# Side-chain changes in a nanobody directed at a SnoaL-like protein

The target is a SnoaL-like domain-containing protein from Chloroflexota, and the sequence shown may be a single domain of it.

Target sequence: MDDQSPEAIVRAFVDHVNGGNLAGIASLLSDDIVFIDASGNVHRRDKSFMAGYLAQFPEYRIHVHGILLSGNGVAIIGQTTGSHVSPQVEANETIVWAAEVRDGLIAEWRIYAESE

Starting binder, a 125-residue nanobody (VHH): DVQLVESGGGLVQPGGSLRLSCAASGRISRINIFGWFRQAPGKEREFVVAILVGPGASDAVSLEGRFTISRDNAKNTVYLQINSLRPEDTAVYYCASVDLKRIKSTDFKDIFDYWGQGTLVTVSS

The predicted pose of the binder on its target:
Amino acid sequence: MDDQSPEAIVRAFVDHVNGGNLAGIASLLSDDIVFIDASGNVHRRDKSFMAGYLAQFPEYRIHVHGILLSGNGVAIIGQTTGSHVSPQVEANETIVWAAEVRDGLIAEWRIYAESE
Amino acid sequence: DVQLVESGGGLVQPGGSLRLSCAASGRISRINIFGWFRQAPGKEREFVVAILVGPGASDAVSLEGRFTISRDNAKNTVYLQINSLRPEDTAVYYCASVDLKRIKSTDFKDIFDYWGQGTLVTVSS
């Protein structure tokens, strides 16, 4: 198994998020990381952004249903629990995350959701 | 309730190119995933490539440089460009899409909810 593959990097990142492993999260992010939320808000070069989100929503979990390799990126299809979105909406909504991986690190993490 | 119709298949010589089209109709959301699969005679259907459609998403994605999936946002049409065709590319090619409002299994093969009828690509030997 190529543990440097974009899929492996993204799976490790999701595992760190789900486990609350803040050091693990930071270790997989590029210094140039761009986070883009479902509303289109952009957070640049802030490796602590996900840790801040988890501090507000400590029960946040990403439940992966599928991962697609998409050129130089990875698309994750799944569902959340414990996010800022109401549990009723979460239960009925599939989320897509688009991750870009460069040099073994996540350089972009974009969320697509219909509710926002 | 999405309907997908593929076209553009045919007979080609090795080294040639084809562009397959997938016309989507029905309830098409602004955020979607379209994929191409193929099934060669006697083999299981296999994933080829997918594209994410949404704000800020790329209009085209290449796999290995031989396969490019693209979308014309105005036409609700997804394309598969196949270059440098080889006899082993002979297959029925299927367009598929994900219904983002359905709760899904964690198995990749089960996340695609809508399928076209397929278009045959034959690469002569």

The site lies mainly on the target's β-strands, where nonpolar I67, L68, I77 and V96 are accompanied by H65, S70, R110 and Y112. Loop residues T94, A113 and E114 and a few helical positions also contribute. Numbering is sequential along each chain and follows no antibody scheme.

All structures and binding outcomes here are computed, and none comes from an experiment. Each mutant is made from, and compared with, the best design so far, called the reference.

## 1. G54I

Binder G54, in CDR2, only grazes target Y112. The G54I mutant is predicted to underperform the reference in binding, and it is not kept. No reliable pose emerges, so the cause is uncertain, but a bulky, β-branched residue may not suit a loop shape that glycine allows.

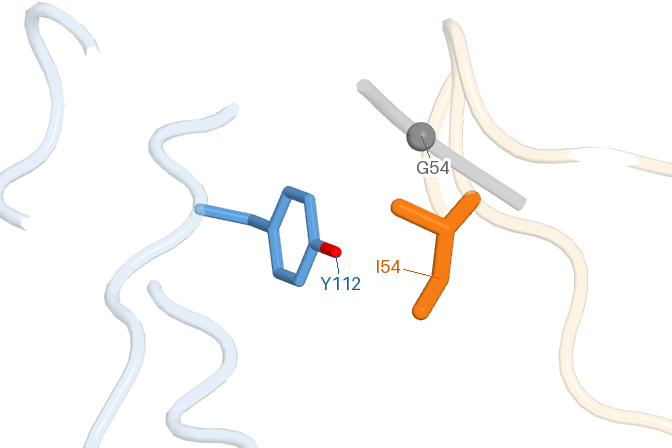
G54I beside target Y112, with the old residue in gray, the new one in orange and the target's residues in blue. Only one of the repeated predictions is pictured each time, with dashes for its possible hydrogen bonds; the description keeps to bonds found in a majority of the models.

## 2. L100D

Binder L100, in CDR3, rests against target T94 and hydrogen-bonds to it through the backbone. If L100D is made, binding is likely to be far poorer, so leucine stays. The complex cannot be modelled with confidence. Aspartate probably gives up nonpolar packing while adding a charge that is unwelcome near target E114.

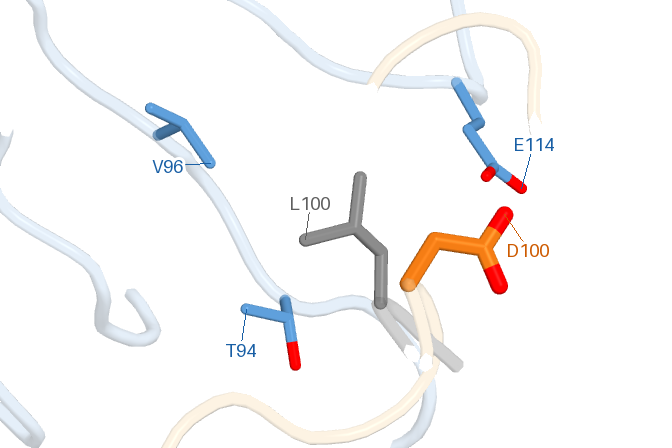
L100D superposed on the reference pose, with target T94, V96 and E114.

## 3. K101R

Binder K101, in CDR3, lies against target E114. In silico, the affinity of K101R is on par with that of the reference, which is retained. The arginine finds no lasting partner, and binder I31 loses its contact with target A113. Neither lost contact appears to matter much here.

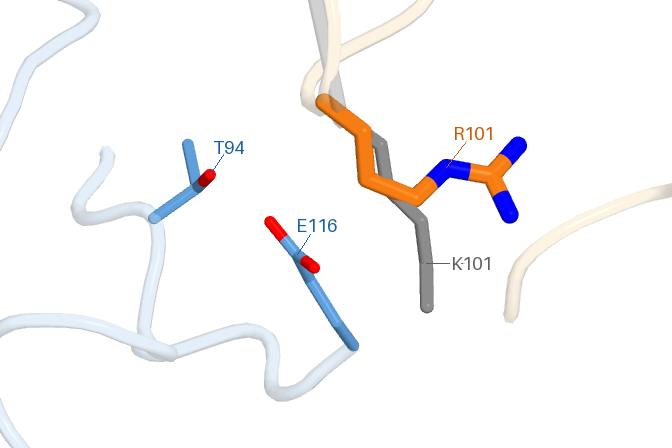
K101R with target T94 and E116, the earlier binder superposed on the new pose.

## 4. L52Q

Binder L52, in CDR2, packs against target V96 and Y112. Following L52Q, predicted binding is sharply reduced, and the change is dropped. There is no dependable pose to inspect, but a polar amide is plausibly a poor substitute for leucine against a valine and an aromatic ring.

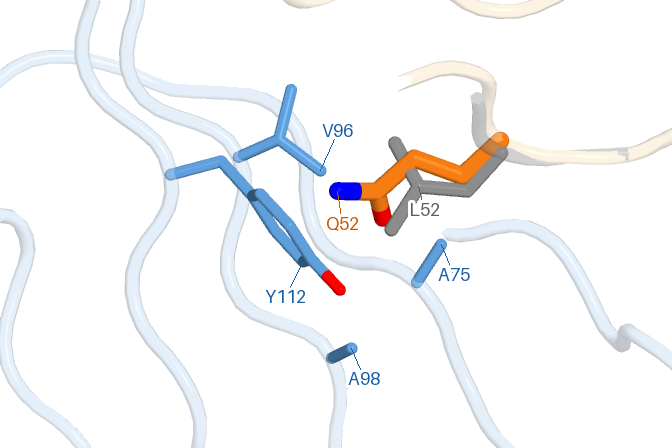
L52Q superposed on the reference pose, with target A75, V96, A98 and Y112.

## 5. L52E

L52E places a negative charge where the same binder leucine meets target V96 and Y112. The mutant's modelled binding falls far short of the reference's, and L52 remains. Its placement on the target is unresolved. Since neutral glutamine also fares badly, the loss of hydrophobic character is a likelier explanation than charge alone.

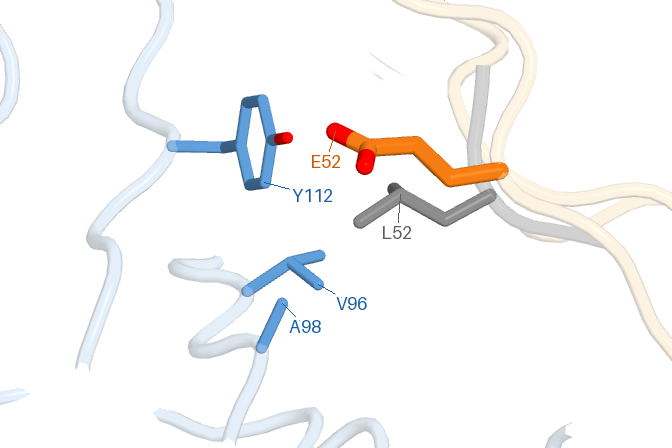
L52E superposed on the reference pose, with target V96, A98 and Y112.

## 6. I33L

Binder I33, in CDR1, contacts target L68 and I77. With I33L, binding is likely to be poorer, so isoleucine is kept. The mutant yields no trustworthy pose. The two residues are similar in size and hydrophobicity, which suggests that the position of the branch matters for the fit.

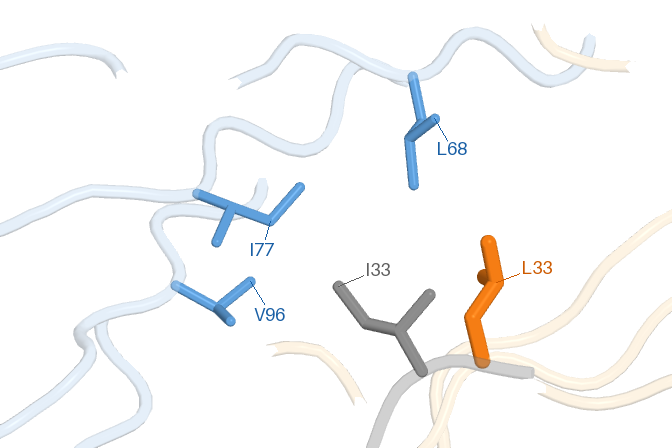
I33L with target L68, I77 and V96.

## 7. F112L

Binder F112, in CDR3, leans on target L68. The computed affinity of F112L is about level with that of the reference, and the change is not adopted. The smaller leucine makes no persistent contact with the target, so the ring's contact with L68 seems to contribute little.

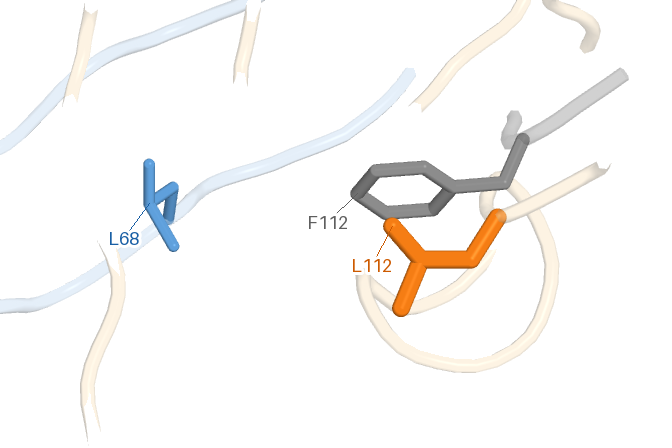
F112L with target L68.

## 8. L52R

L52R puts a long, positively charged side chain in place of the binder leucine that touches target V96 and Y112. After this change, predicted binding is greatly reduced, and the reference stands. No pose can be assigned with confidence. Neither sign of charge is tolerated, consistent with a patch that prefers a nonpolar partner.

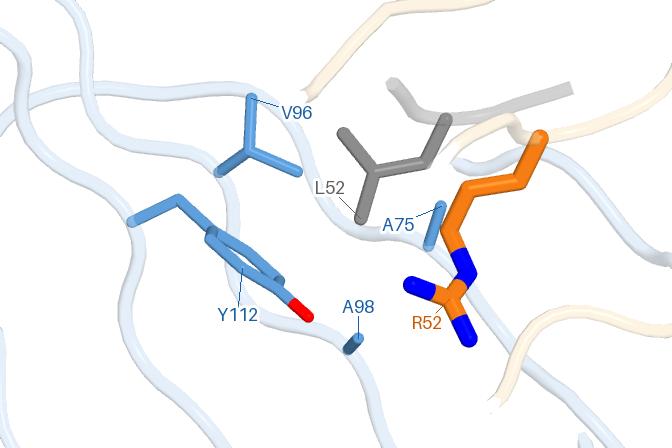
L52R with target A75, V96, A98 and Y112.

## 9. L100S

L100S shortens the binder side chain that lies against target T94 and gives it a hydroxyl. The mutant is predicted to bind less well than the reference and is set aside. Its pose is uncertain. Serine could in principle keep the backbone hydrogen bond, so lost side-chain packing is the more likely cost.

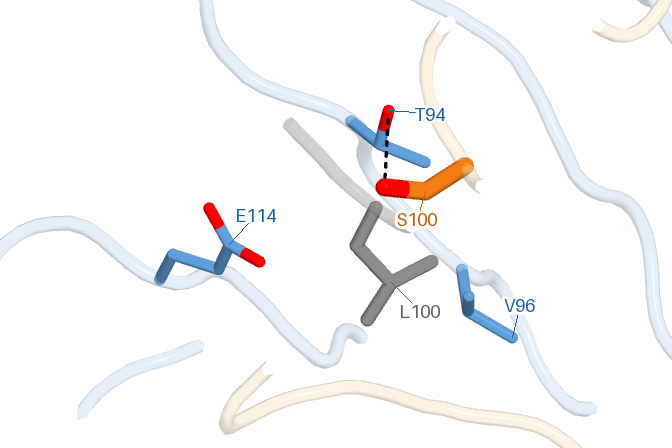
L100S with target T94, V96 and E114.

## 10. L100Q

L100Q replaces the same binder leucine, beside target T94, with a polar residue closer to it in size. If this change is made, binding is expected to be poorer, and leucine is again retained. No reliable pose is obtained. Taken together, the changes at this position suggest that polarity is costly and that aspartate's charge adds a further penalty.

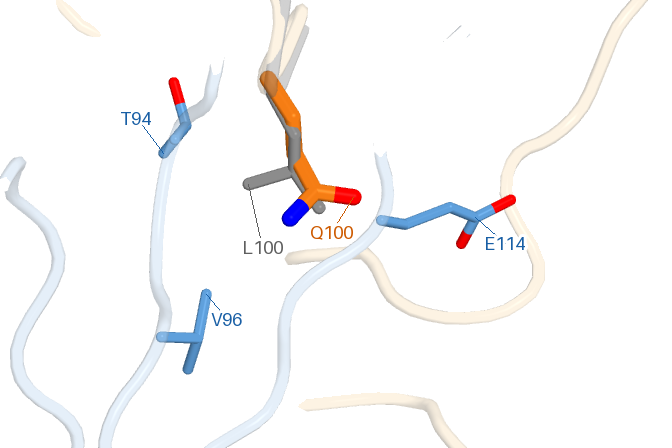
L100Q with target T94, V96 and E114.

## 11. F108P

Binder F108, in CDR3, sits against target L68. In silico, the affinity of F108P improves greatly over that of the reference, and this mutant becomes the new reference. Proline still touches L68, while binder I33 no longer does. These contacts do not explain so large a gain. Proline may restrict CDR3 to a shape suited to the site, or removing the bulky phenyl ring may let the loop settle better.

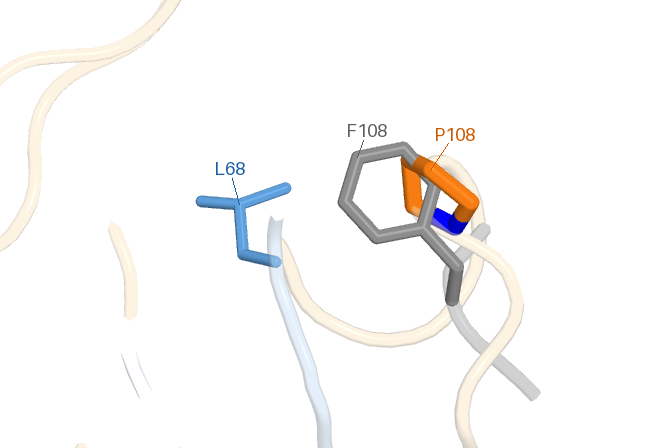
F108P with target L68, the earlier binder superposed on the new pose.

## 12. V98P

Binder V98, near the start of CDR3, has no stable contact with the target. Following V98P, predicted binding is enhanced, and the change is carried forward with F108P.

The proline makes no stable contact either, but the interface shifts. Binder I31 gains target V96, and binder A57 settles against target Y112 as binder P55 gives up its packing and backbone hydrogen bond there. Binder L100 trades its backbone hydrogen bond to target T94 for packing. The benefit is probably indirect, arising from the shape of the loop.

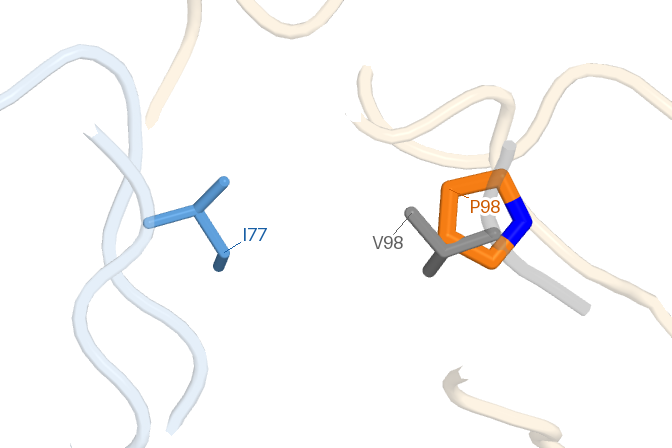
V98P with target I77.

## 13. P55F

In the current reference, binder P55 of CDR2 only brushes target R110 and Y112. The P55F mutant is predicted to underperform the reference by a wide margin and is discarded.

The backbones of binder F55 and A57 now hydrogen-bond to Y112, and binder K101 reaches target E116. However, binder I31, A57 and L100 lose their packing against target V96, Y112 and T94, respectively. Proline may hold CDR2 in a shape that supports this packing, and the new bonds apparently do not compensate.

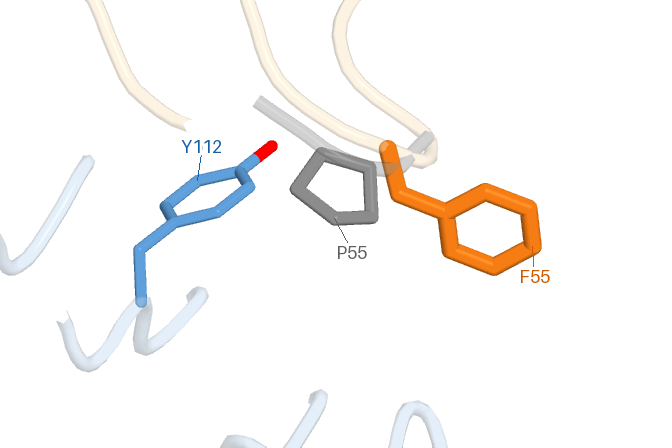
P55F with target Y112.

## 14. T106L

Binder T106, in CDR3, lies across target G66 and I67. If T106L is made, binding is likely to be much poorer, so threonine stays.

Leucine keeps only the G66 contact. Elsewhere, binder P55 regains its packing and backbone hydrogen bond with target Y112, and binder V61 meets target S70. Binder A57 leaves Y112, and binder G56 loses its backbone hydrogen bond to target R110. The larger side chain may fit poorly against the strand and displace the binder enough to disturb CDR2.

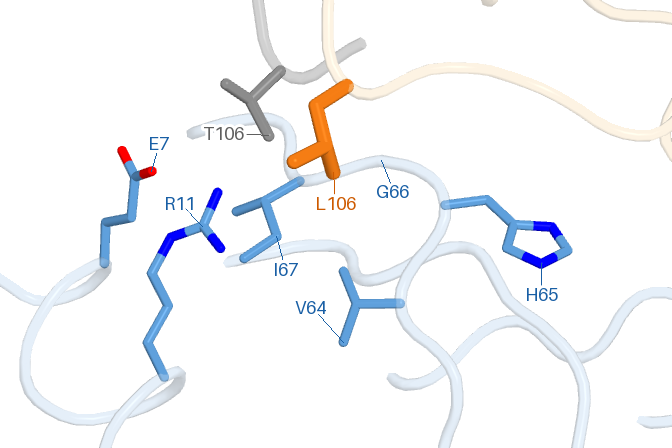
T106L with target E7, R11, V64, H65, G66 and I67.

## 15. K104R

Binder K104, in CDR3, makes only glancing contact with target H65. The computed affinity of K104R improves over that of the reference, and the change joins the two proline changes.

Arginine both packs against H65 and hydrogen-bonds to it, and binder S105 gains a backbone-to-backbone hydrogen bond with target I67. Binder L100, I103 and T106 lose contact with target I77, H65 and G66, respectively. The flat guanidinium group probably suits the histidine ring better than lysine's amine does, helping to anchor CDR3 along the strand.

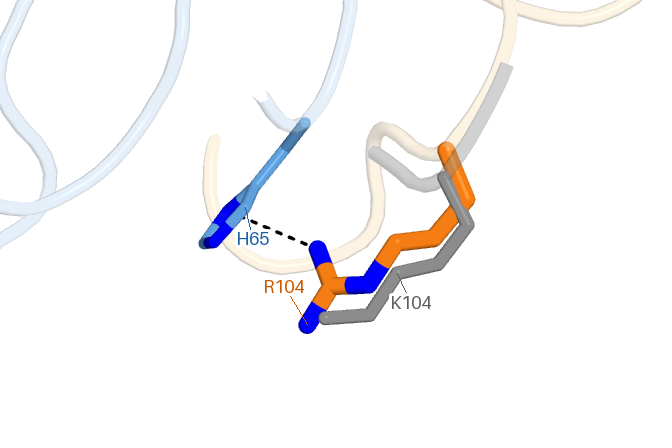
K104R with target H65.

## 16. L52D

Binder L52 still rests on target V96 and Y112 in the reference. Following L52D, predicted binding is strongly reduced, and the change is rejected. Aspartate touches Y112 and hydrogen-bonds to it, but the V96 contact disappears, as does the backbone hydrogen bond from binder G56 to target R110. As with the other changes at this position, the likely cost is the loss of a nonpolar side chain, which a new hydrogen bond does not repay.

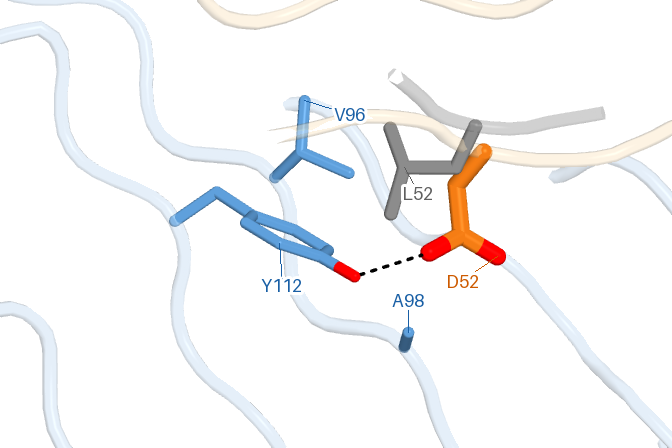
L52D with target V96, A98 and Y112.

## The resulting design and what the target favors

The best design carries V98P, K104R and F108P, all in CDR3. It is predicted to bind far better than the starting nanobody, and its interface is modelled with confidence.

Final sequence: DVQLVESGGGLVQPGGSLRLSCAASGRISRINIFGWFRQAPGKEREFVVAILVGPGASDAVSLEGRFTISRDNAKNTVYLQINSLRPEDTAVYYCASPDLKRIRSTDPKDIFDYWGQGTLVTVSS

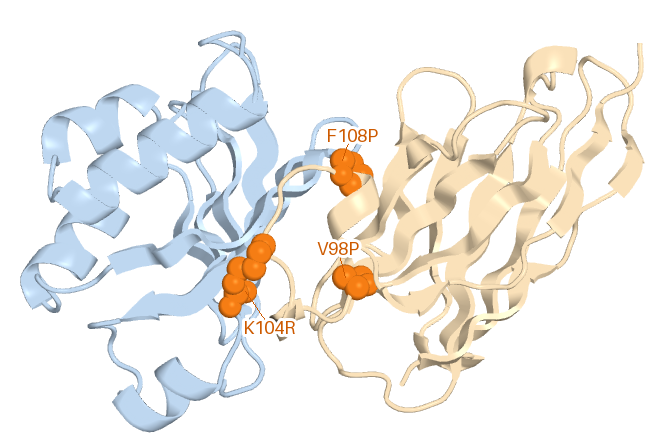
The final complex, with the target in pale blue, the binder in pale orange and the side chains changed by V98P, K104R and F108P as orange spheres.

The predictions favor a binder that covers the nonpolar face of the target's strands. Binder I31 and L52 meet target V96 and Y112, and binder L100 also reaches V96. Binder I33 and I103 cover target I77, while binder F47, P108, I111 and F112 gather around target L68. Leucine is preferred to every polar or charged residue tried at binder positions 52 and 100, and isoleucine is preferred to leucine at 33.

Around this patch, the predictions favor hydrogen bonds and constrained loops. Binder R104 engages target H65, the backbone of binder S105 pairs with those of target H65 and I67, and the backbone of binder G56 bonds to target R110. Proline is favored at binder positions 55, 98 and 108, probably for its effect on loop shape. The conservative changes K101R and F112L make little predicted difference.

On these predictions, the changes to avoid in the binder are polarity or charge at 52 and 100, and bulkier hydrophobic residues in place of G54, P55 or T106.